# Tuning a minibinder against a DUF86 protein

The target was a DUF86 domain-containing protein from Gammaproteobacteria, possibly one domain of a longer chain.

Target sequence: MDRFGDNYQESILEHVKQCLEELEELQAISTSRTWTRLEYRAAERLLHILIEAAIGYAKQRVKKTAVAIPSDAYQAFEKLVDLNILNAQELVTWKKIIGLRNVLVHDYLNLNRELIKSIIDKQDYKVIADFFAKA

The starting design was a 79-residue minibinder: MSKISKLIKEAMNASLETGFAAFKKLIKYIKENLDTIDISKISSEERAQLAQLRYQYYDELSPEDYKFLRDFQVRLENQ

Folding the sequences together gives this model.
């Protein structure tokens, strides 16, 4: 069952589980009241952690096929389509996710709170959870 | 529906192959109509979508177009 065969994968999956539980809590809060500023910052941080974990996981899966290691995040997901692990529609979704990550890395002062809240309210982060469930 | 709302929707719903072209049409429209667009009619959801499009196409946008769109976003947020 363990395709990566060590503590690194187990550590990532436990971290991802914790992030998902906290995002669920933030979504539940959002149904009853407006988030505080600290809760918005938590949402941003949790999404960033999940996205980085997903990128790392994608790169590890590509690396195992002895194909050249992807130099950027989007290329990793393109390779997964070539490998029939993702389909074209899922790649559209990952383009959007990688876009958010690019801003978190390159333009962090301009994060859009309306977009962050929409992602949590609509549970769009579940695409990331589903990606980790693909064994 | 306003022209800008239609162009936002088209860009958001476009395929990977046509998406940047659809977004470029939106950018051109904003540039050509900057002084006439009624920014008070652009919804909170549309503001989020404009941010998503700028983020999604970070690598395809020229630095100039990226900055133009970011400045436009600031105008939307300052009303």
């Amino acid at each position: 069952m363990d395709r990566f065969g060590d503590n690194y994968q187990e550590s990532i999956l436990e971290h991802v589980k914790q992030c998902l539980e906290e995002l669920e809590e933030l979504q539940a809060i959002s149904t009853s009241r407006t988030w505080t500023r600290l809760e918005y910052r938590a949402a941003e941080r949790l999404l960033h952690i999940l996205i980085e974990a997903a990128i790392g996981y994608a790169k590890q899966r590509v690396k195992k096929t002895a194909v050249a290691i992807p130099s950027d995040a989007y290329q990793a997901f393109e390779k997964l389509v070539d490998l029939n692990i993702l389909n074209a529609q899922e790649l559209v979704t990952w383009k959007k996710i990688i876009g958010l990550r690019n801003v978190l890395v390159h333009d962090y002062l301009n994060l859009n709170r309306e977009l962050i809240k929409s992602i949590i309210d609509k549970q769009d982060y579940k695409v990331i959870a589903d990606f980790f469930a693909k064994a | 529906m306003s022209k800008i709302s239609k162009l936002i929707k088209e860009a958001m719903n476009a395929s990977l192959e046509t998406g940047f072209a659809a977004f470029k049409k939106l950018i051109k429209y904003i540039k050509e109509n900057l002084d006439t667009i009624d920014i008070s009619k652009i919804s909170s959801e549309e503001r989020a979508q404009l941010a998503q499009l700028r983020y999604q196409y970070y690598d395809e946008l020229s630095p100039e177009d990226y900055k133009f769109l970011r400045d436009f976003q600031v105008r939307l947020e300052n009303q």

The site on the target was mostly helical. Lys95 and Lys96 lay beside a nonpolar patch including Leu100, Val103 and Leu115, with Asp107, Asn112 and Glu114 offering further polar partners. The binder met it mainly through helix 3. All the structures and binding changes described here were computed, and none was observed in an experiment.

## The edges of the interface

With L16V, predicted binding went up. In a binder loop, Leu16 had rested against the target's Leu91, Val92 and Lys95, whereas the shorter valine kept only Val92. The contacts did not explain the gain, but this variant became the working design.

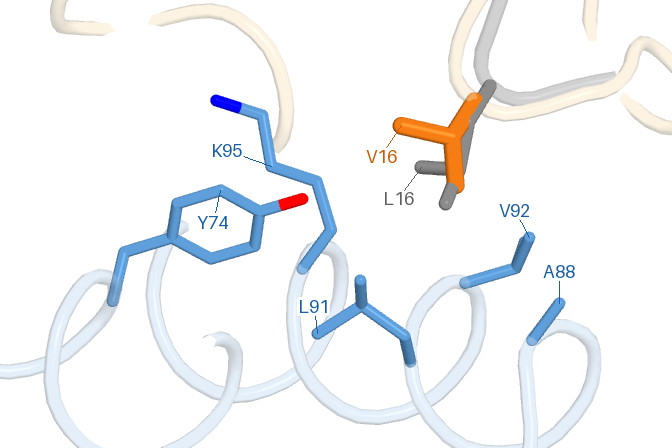
L16V near the target's Leu91, Val92 and Lys95, with the old side chain in gray, the new one in orange and target residues in blue. The close-ups each come from a single predicted structure, whose polar contacts are dashed; some don't hold up in repeat predictions, and the text doesn't count them.

R47M + Y66F was predicted to destabilize the complex. Methionine gave up Arg47's salt bridge to the target's Glu114. Phenylalanine, lacking a hydroxyl, traded Tyr66's hydrogen bond to the target's Asp107 for packing on Val103 and Asn110. Either loss could have mattered, and the pair was dropped.

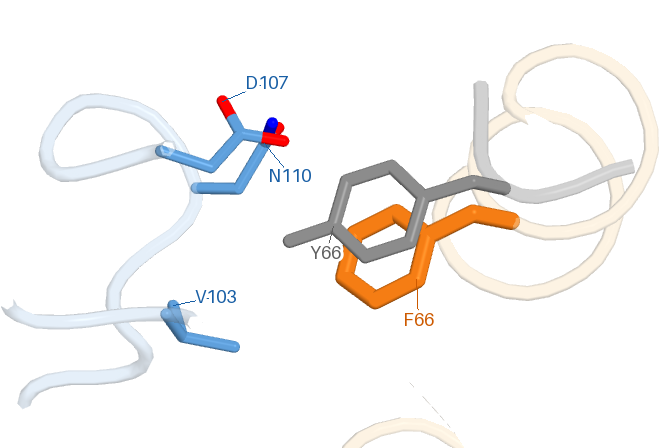
Y66F with the target's Val103, Asp107 and Asn110.

## Around the target's Lys95 and Lys96

The Q56A variant, modelled with the target, appeared to be a far weaker binder. In helix 3, Gln56 had lain against the target's Lys95 and Lys96, whose long stems offer nonpolar surface. With alanine, the complex could not be modelled reliably, so no new contacts could be read.

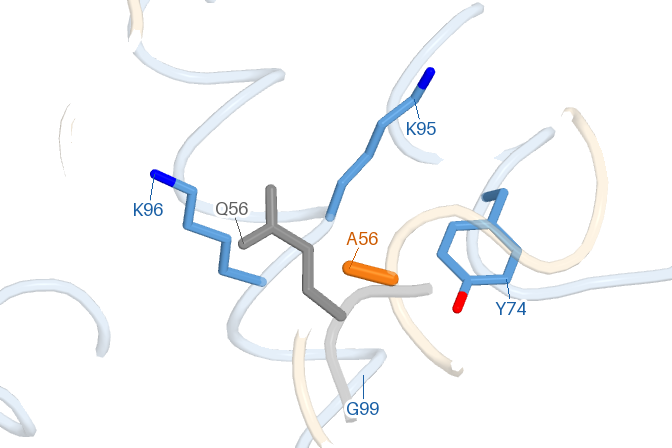
Q56A beside the target's Lys95, Lys96 and Gly99.

Q56I made the design bind worse in the prediction. Isoleucine offered a branched, nonpolar surface to the same lysines, but the binder's placement was again uncertain. Gln56 stayed.

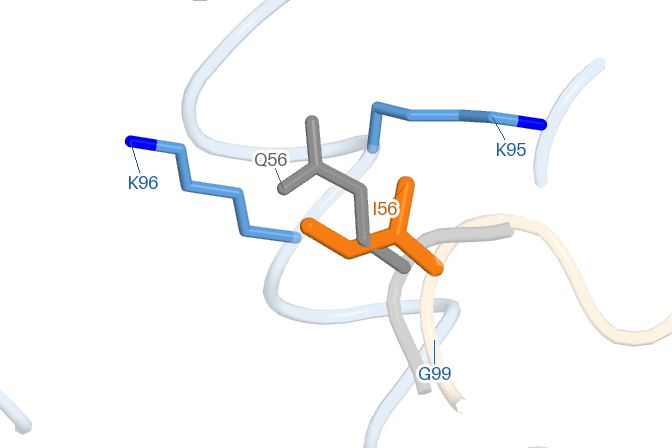
Q56I beside the target's Lys95, Lys96 and Gly99.

For M12D + D59Q, computed binding was about steady. In helix 1, Met12 had only grazed the target's Lys96, while aspartate formed a salt bridge and a backbone hydrogen bond with it. Meanwhile, glutamine lost Asp59's hydrogen bond to the target's Asn102. The effects may have cancelled, and neither mutation was kept.

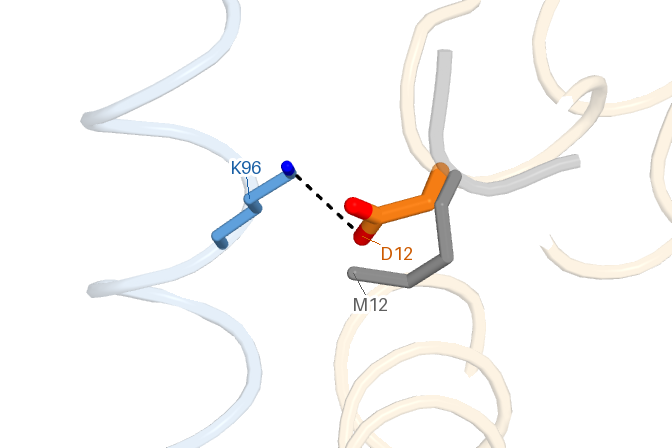
M12D with the target's Lys96.

## Helix 3 across the center of the site

Here E45D + Q52W + Q56A raised predicted binding, and all three were carried forward. Asp45 preserved the salt bridge to the target's Lys122. Gln52 had touched the target's Lys96 and Leu115 and hydrogen-bonded to the Lys96 backbone; tryptophan gave up that bond but spread its broad ring onto Leu100 and Ile119 too. Ala56 sat against both lysines and made a backbone hydrogen bond to Lys95. Since Q56A alone had fared badly, its effect seemed to depend on its companions, plausibly the tryptophan one turn away.

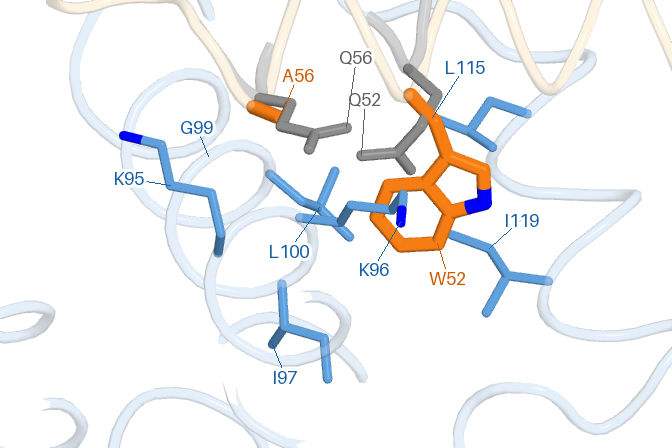
Q52W and Q56A among the target's Lys95, Lys96, Leu100, Leu115 and Ile119.

With W52F, modelled binding fell sharply, and no dependable arrangement of the complex emerged. The smaller ring may have been unable to span the target from Lys96 to Ile119 as tryptophan had. Trp52 remained.

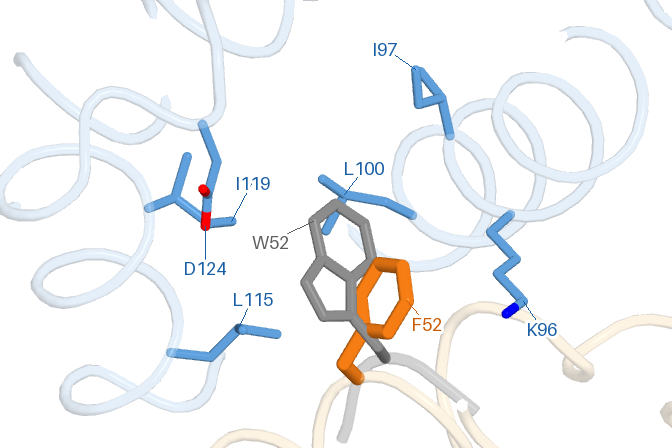
W52F with the target's Lys96, Leu100, Leu115 and Ile119.

The computed verdict on E60H was strongly destabilizing. Glu60 had formed a salt bridge with the target's Lys95, which histidine, shorter and usually uncharged, scarcely reached. The backbone hydrogen bond from the binder's Ala56 also disappeared, and the variant was set aside.

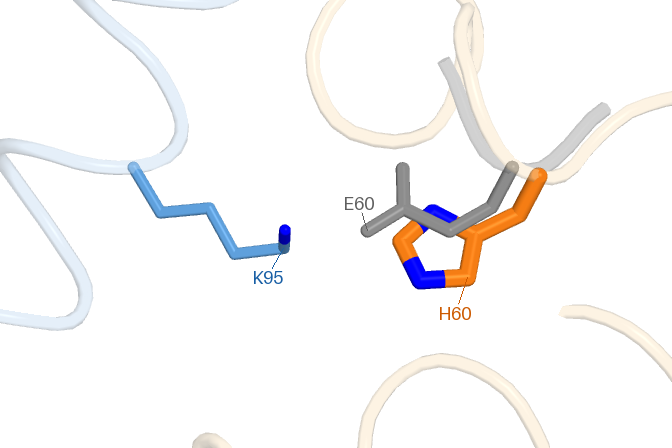
E60H with the target's Lys95.

The Y55F variant looked like a weaker binder in the model. Phenylalanine still covered the target's Gly99, Leu100, Val103 and Leu115, but lost Tyr55's contact with Leu111 and its hydrogen bond to the Asn112 backbone. The hydroxyl probably anchored the ring at the far edge of this patch, and tyrosine stayed.

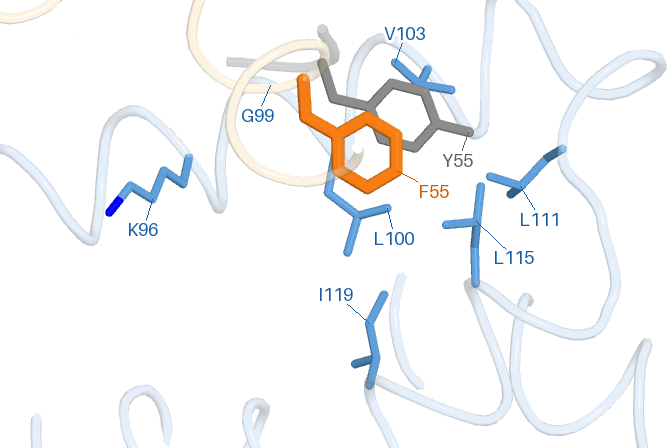
Y55F among the target's Gly99, Leu100, Val103, Leu111 and Leu115.

A56N was predicted to make the design bind far worse, leaving no trustworthy model of the complex. With Trp52 present, alanine had fitted closely against the target's two lysines, perhaps leaving little room for a polar amide. Ala56 was retained.

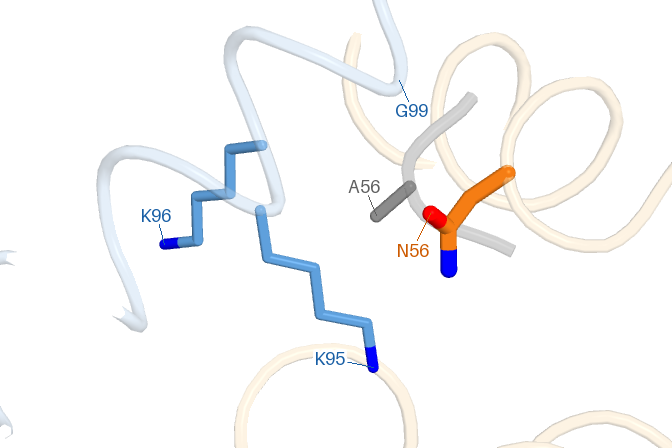
A56N beside the target's Lys95, Lys96 and Gly99.

For E60Q, expected binding was roughly unchanged, so Glu60 stayed. Glutamine replaced the salt bridge to the target's Lys95 with a hydrogen bond. The binder's Ala56 lost its backbone bond here too, so that loss alone was unlikely to explain the histidine result. Reaching Lys95 with a polar group seemed more important than carrying a charge.

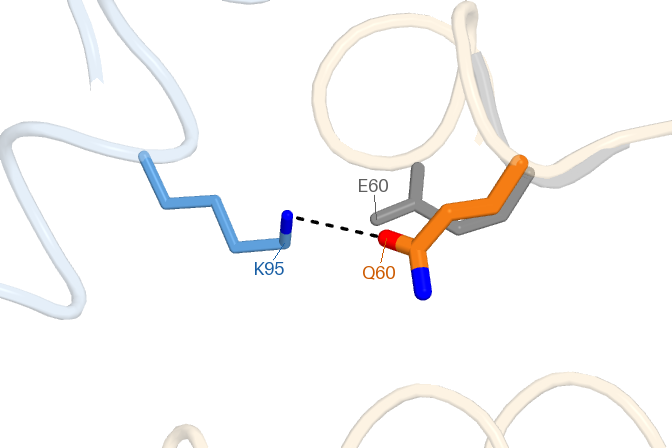
E60Q with the target's Lys95.

## The flanks of helix 3

Here R47Q lowered predicted binding and was dropped. Arg47 had both packed against and paired with the target's Glu114, while glutamine made no lasting contact. As with the earlier methionine variant, this suggested that a long, positive side chain suited the position.

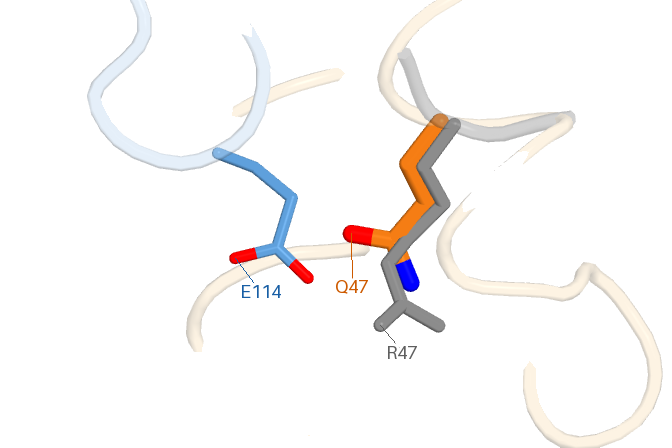
R47Q with the target's Glu114.

With D59N, computed binding rose, and the mutation joined the working design. By this stage Asp59 only brushed the target's Asn102, and asparagine did the same. The swap removed a negative charge, but the contacts offered no explanation.

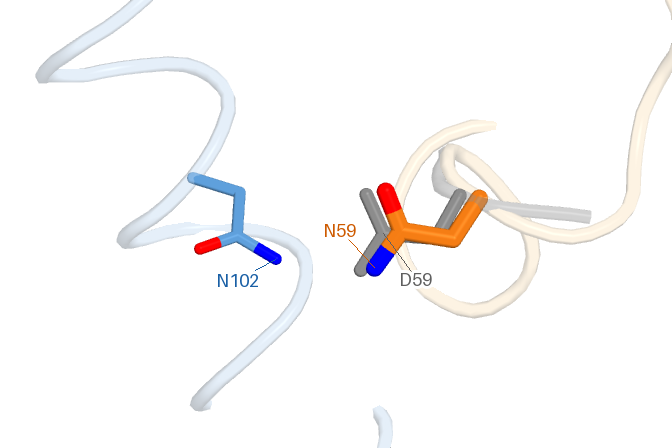
D59N with the target's Asn102.

I39L was neutral for binding in the model and was not kept. Neither isoleucine nor leucine in this binder loop made steady contact with the target.

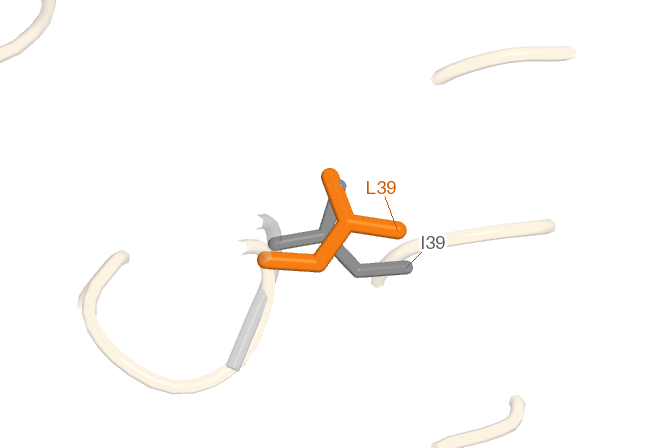
I39L, with no target residue close enough to be drawn.

The A48V variant, once modelled, seemed a stronger binder and became the working design. Ala48 had barely reached the target's Leu115 and Ser118. Valine's extra methyl groups pressed against both and against Glu114, probably filling spare room. The binder's Tyr58 also regained contact with the target's Asn102, although Met12 lost a backbone hydrogen bond to Lys96.

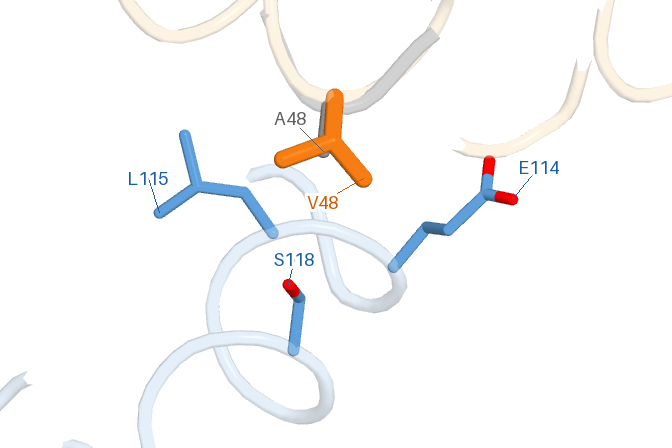
A48V against the target's Glu114, Leu115 and Ser118.

S44K + P63K + K67Q left the design binding much as before in the prediction. Lys44 leaned on the target's Glu114, which serine had only skimmed, but formed no salt bridge, and the binder's Arg47 lost its packing there. Positions 63 and 67 in helix 4 had no steady target contact before or after. None was adopted.

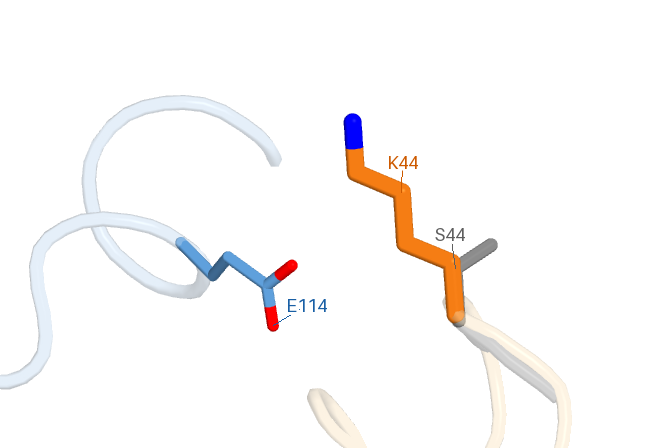
S44K with the target's Glu114.

## Helices 1 and 3 at Lys96

For M12D + L53V, predicted binding was higher, and both mutations were kept. Aspartate again turned a glancing contact with the target's Lys96 into a salt bridge and backbone hydrogen bond. Position 53 made no steady target contact with either side chain, while the binder's Tyr66 gained packing on the target's Asp107. The charge pair was a plausible contributor, but M12D was never tested alone.

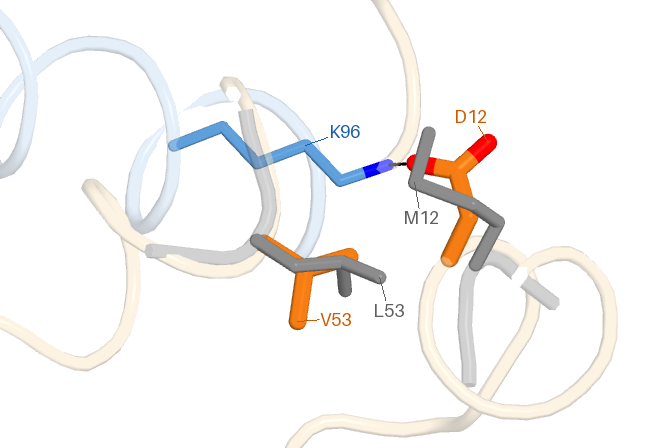
M12D and L53V with the target's Lys96.

Here D12E + W52Q reduced modelled binding, and both were discarded. Glu12 kept aspartate's bonds to the target's Lys96. Gln52 touched only that lysine, giving up Leu100, Leu115 and Ile119. The lost nonpolar packing was the likelier cause, though the pair did not isolate it.

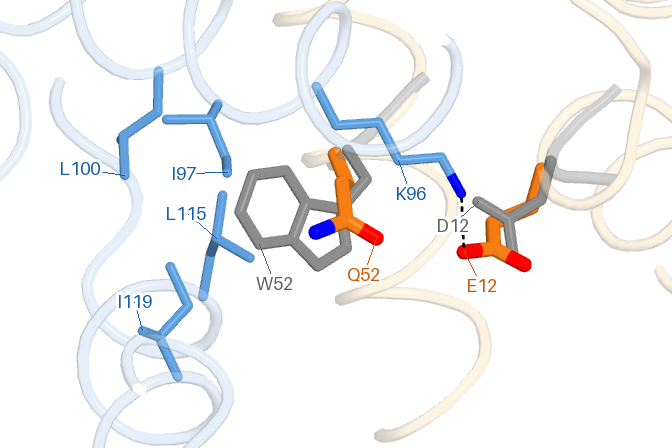
W52Q and D12E near the target's Lys96, Leu100, Leu115 and Ile119.

With A56P, predicted binding went down, so alanine stayed. Proline still touched the target's Lys95 and Lys96, but the backbone hydrogen bond to Lys95 was gone. The binder's Tyr55 and Tyr58 also lost some packing, possibly because proline, which has no backbone NH, distorted the helix.

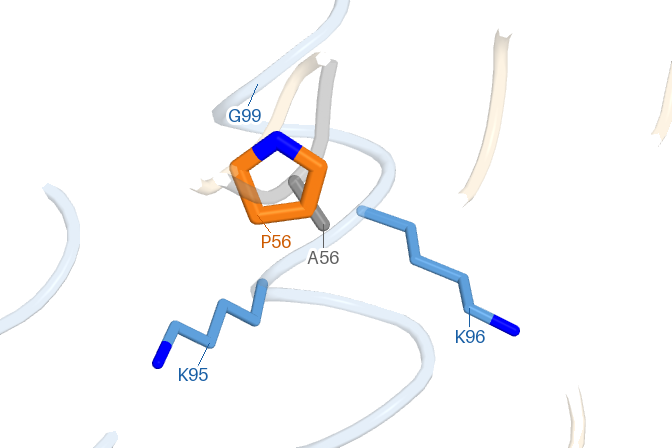
A56P beside the target's Lys95, Lys96 and Gly99.

## What the target wants from a binder

The best design carried M12D + L16V + E45D + A48V + Q52W + L53V + Q56A + D59N. It was predicted to bind far better than the start, and its interface was modelled with confidence.

Final sequence: MSKISKLIKEADNASVETGFAAFKKLIKYIKENLDTIDISKISSDERVQLAWVRYAYYNELSPEDYKFLRDFQVRLENQ

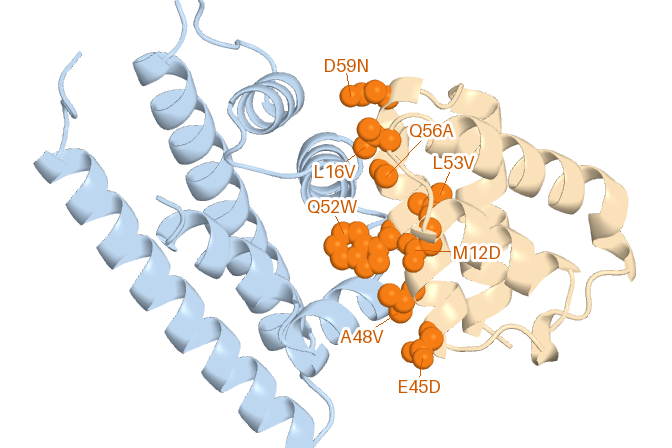
The final complex, with the target in pale blue, the binder in pale orange and side chains that differ from the start as orange spheres.

The predictions favored a helix with large aromatic side chains over the target's nonpolar patch: tryptophan at binder position 52, reaching Leu100, Leu115 and Ile119, and tyrosine at 55, with its hydroxyl available to the Asn112 backbone. Around them, they favored valine at 48 and, alongside Trp52, alanine at 56.

At the rim, the models preferred partners for the target's charges: arginine at 47 for Glu114, glutamate or glutamine at 60 for Lys95, and possibly an acid at 12 for Lys96. The final design also paired Asp45 with the target's Lys122, and Tyr66 and Arg70 with its Asp107, though their separate contributions were untested. Valine at 16 and asparagine at 59 helped for reasons the contacts did not reveal.

The predictions argued against shrinking Trp52, removing Tyr55's hydroxyl, neutralizing Arg47 or putting histidine at 60. At 56, they disfavored asparagine, proline and isoleucine in the designs tested, and even alanine when it was introduced alone.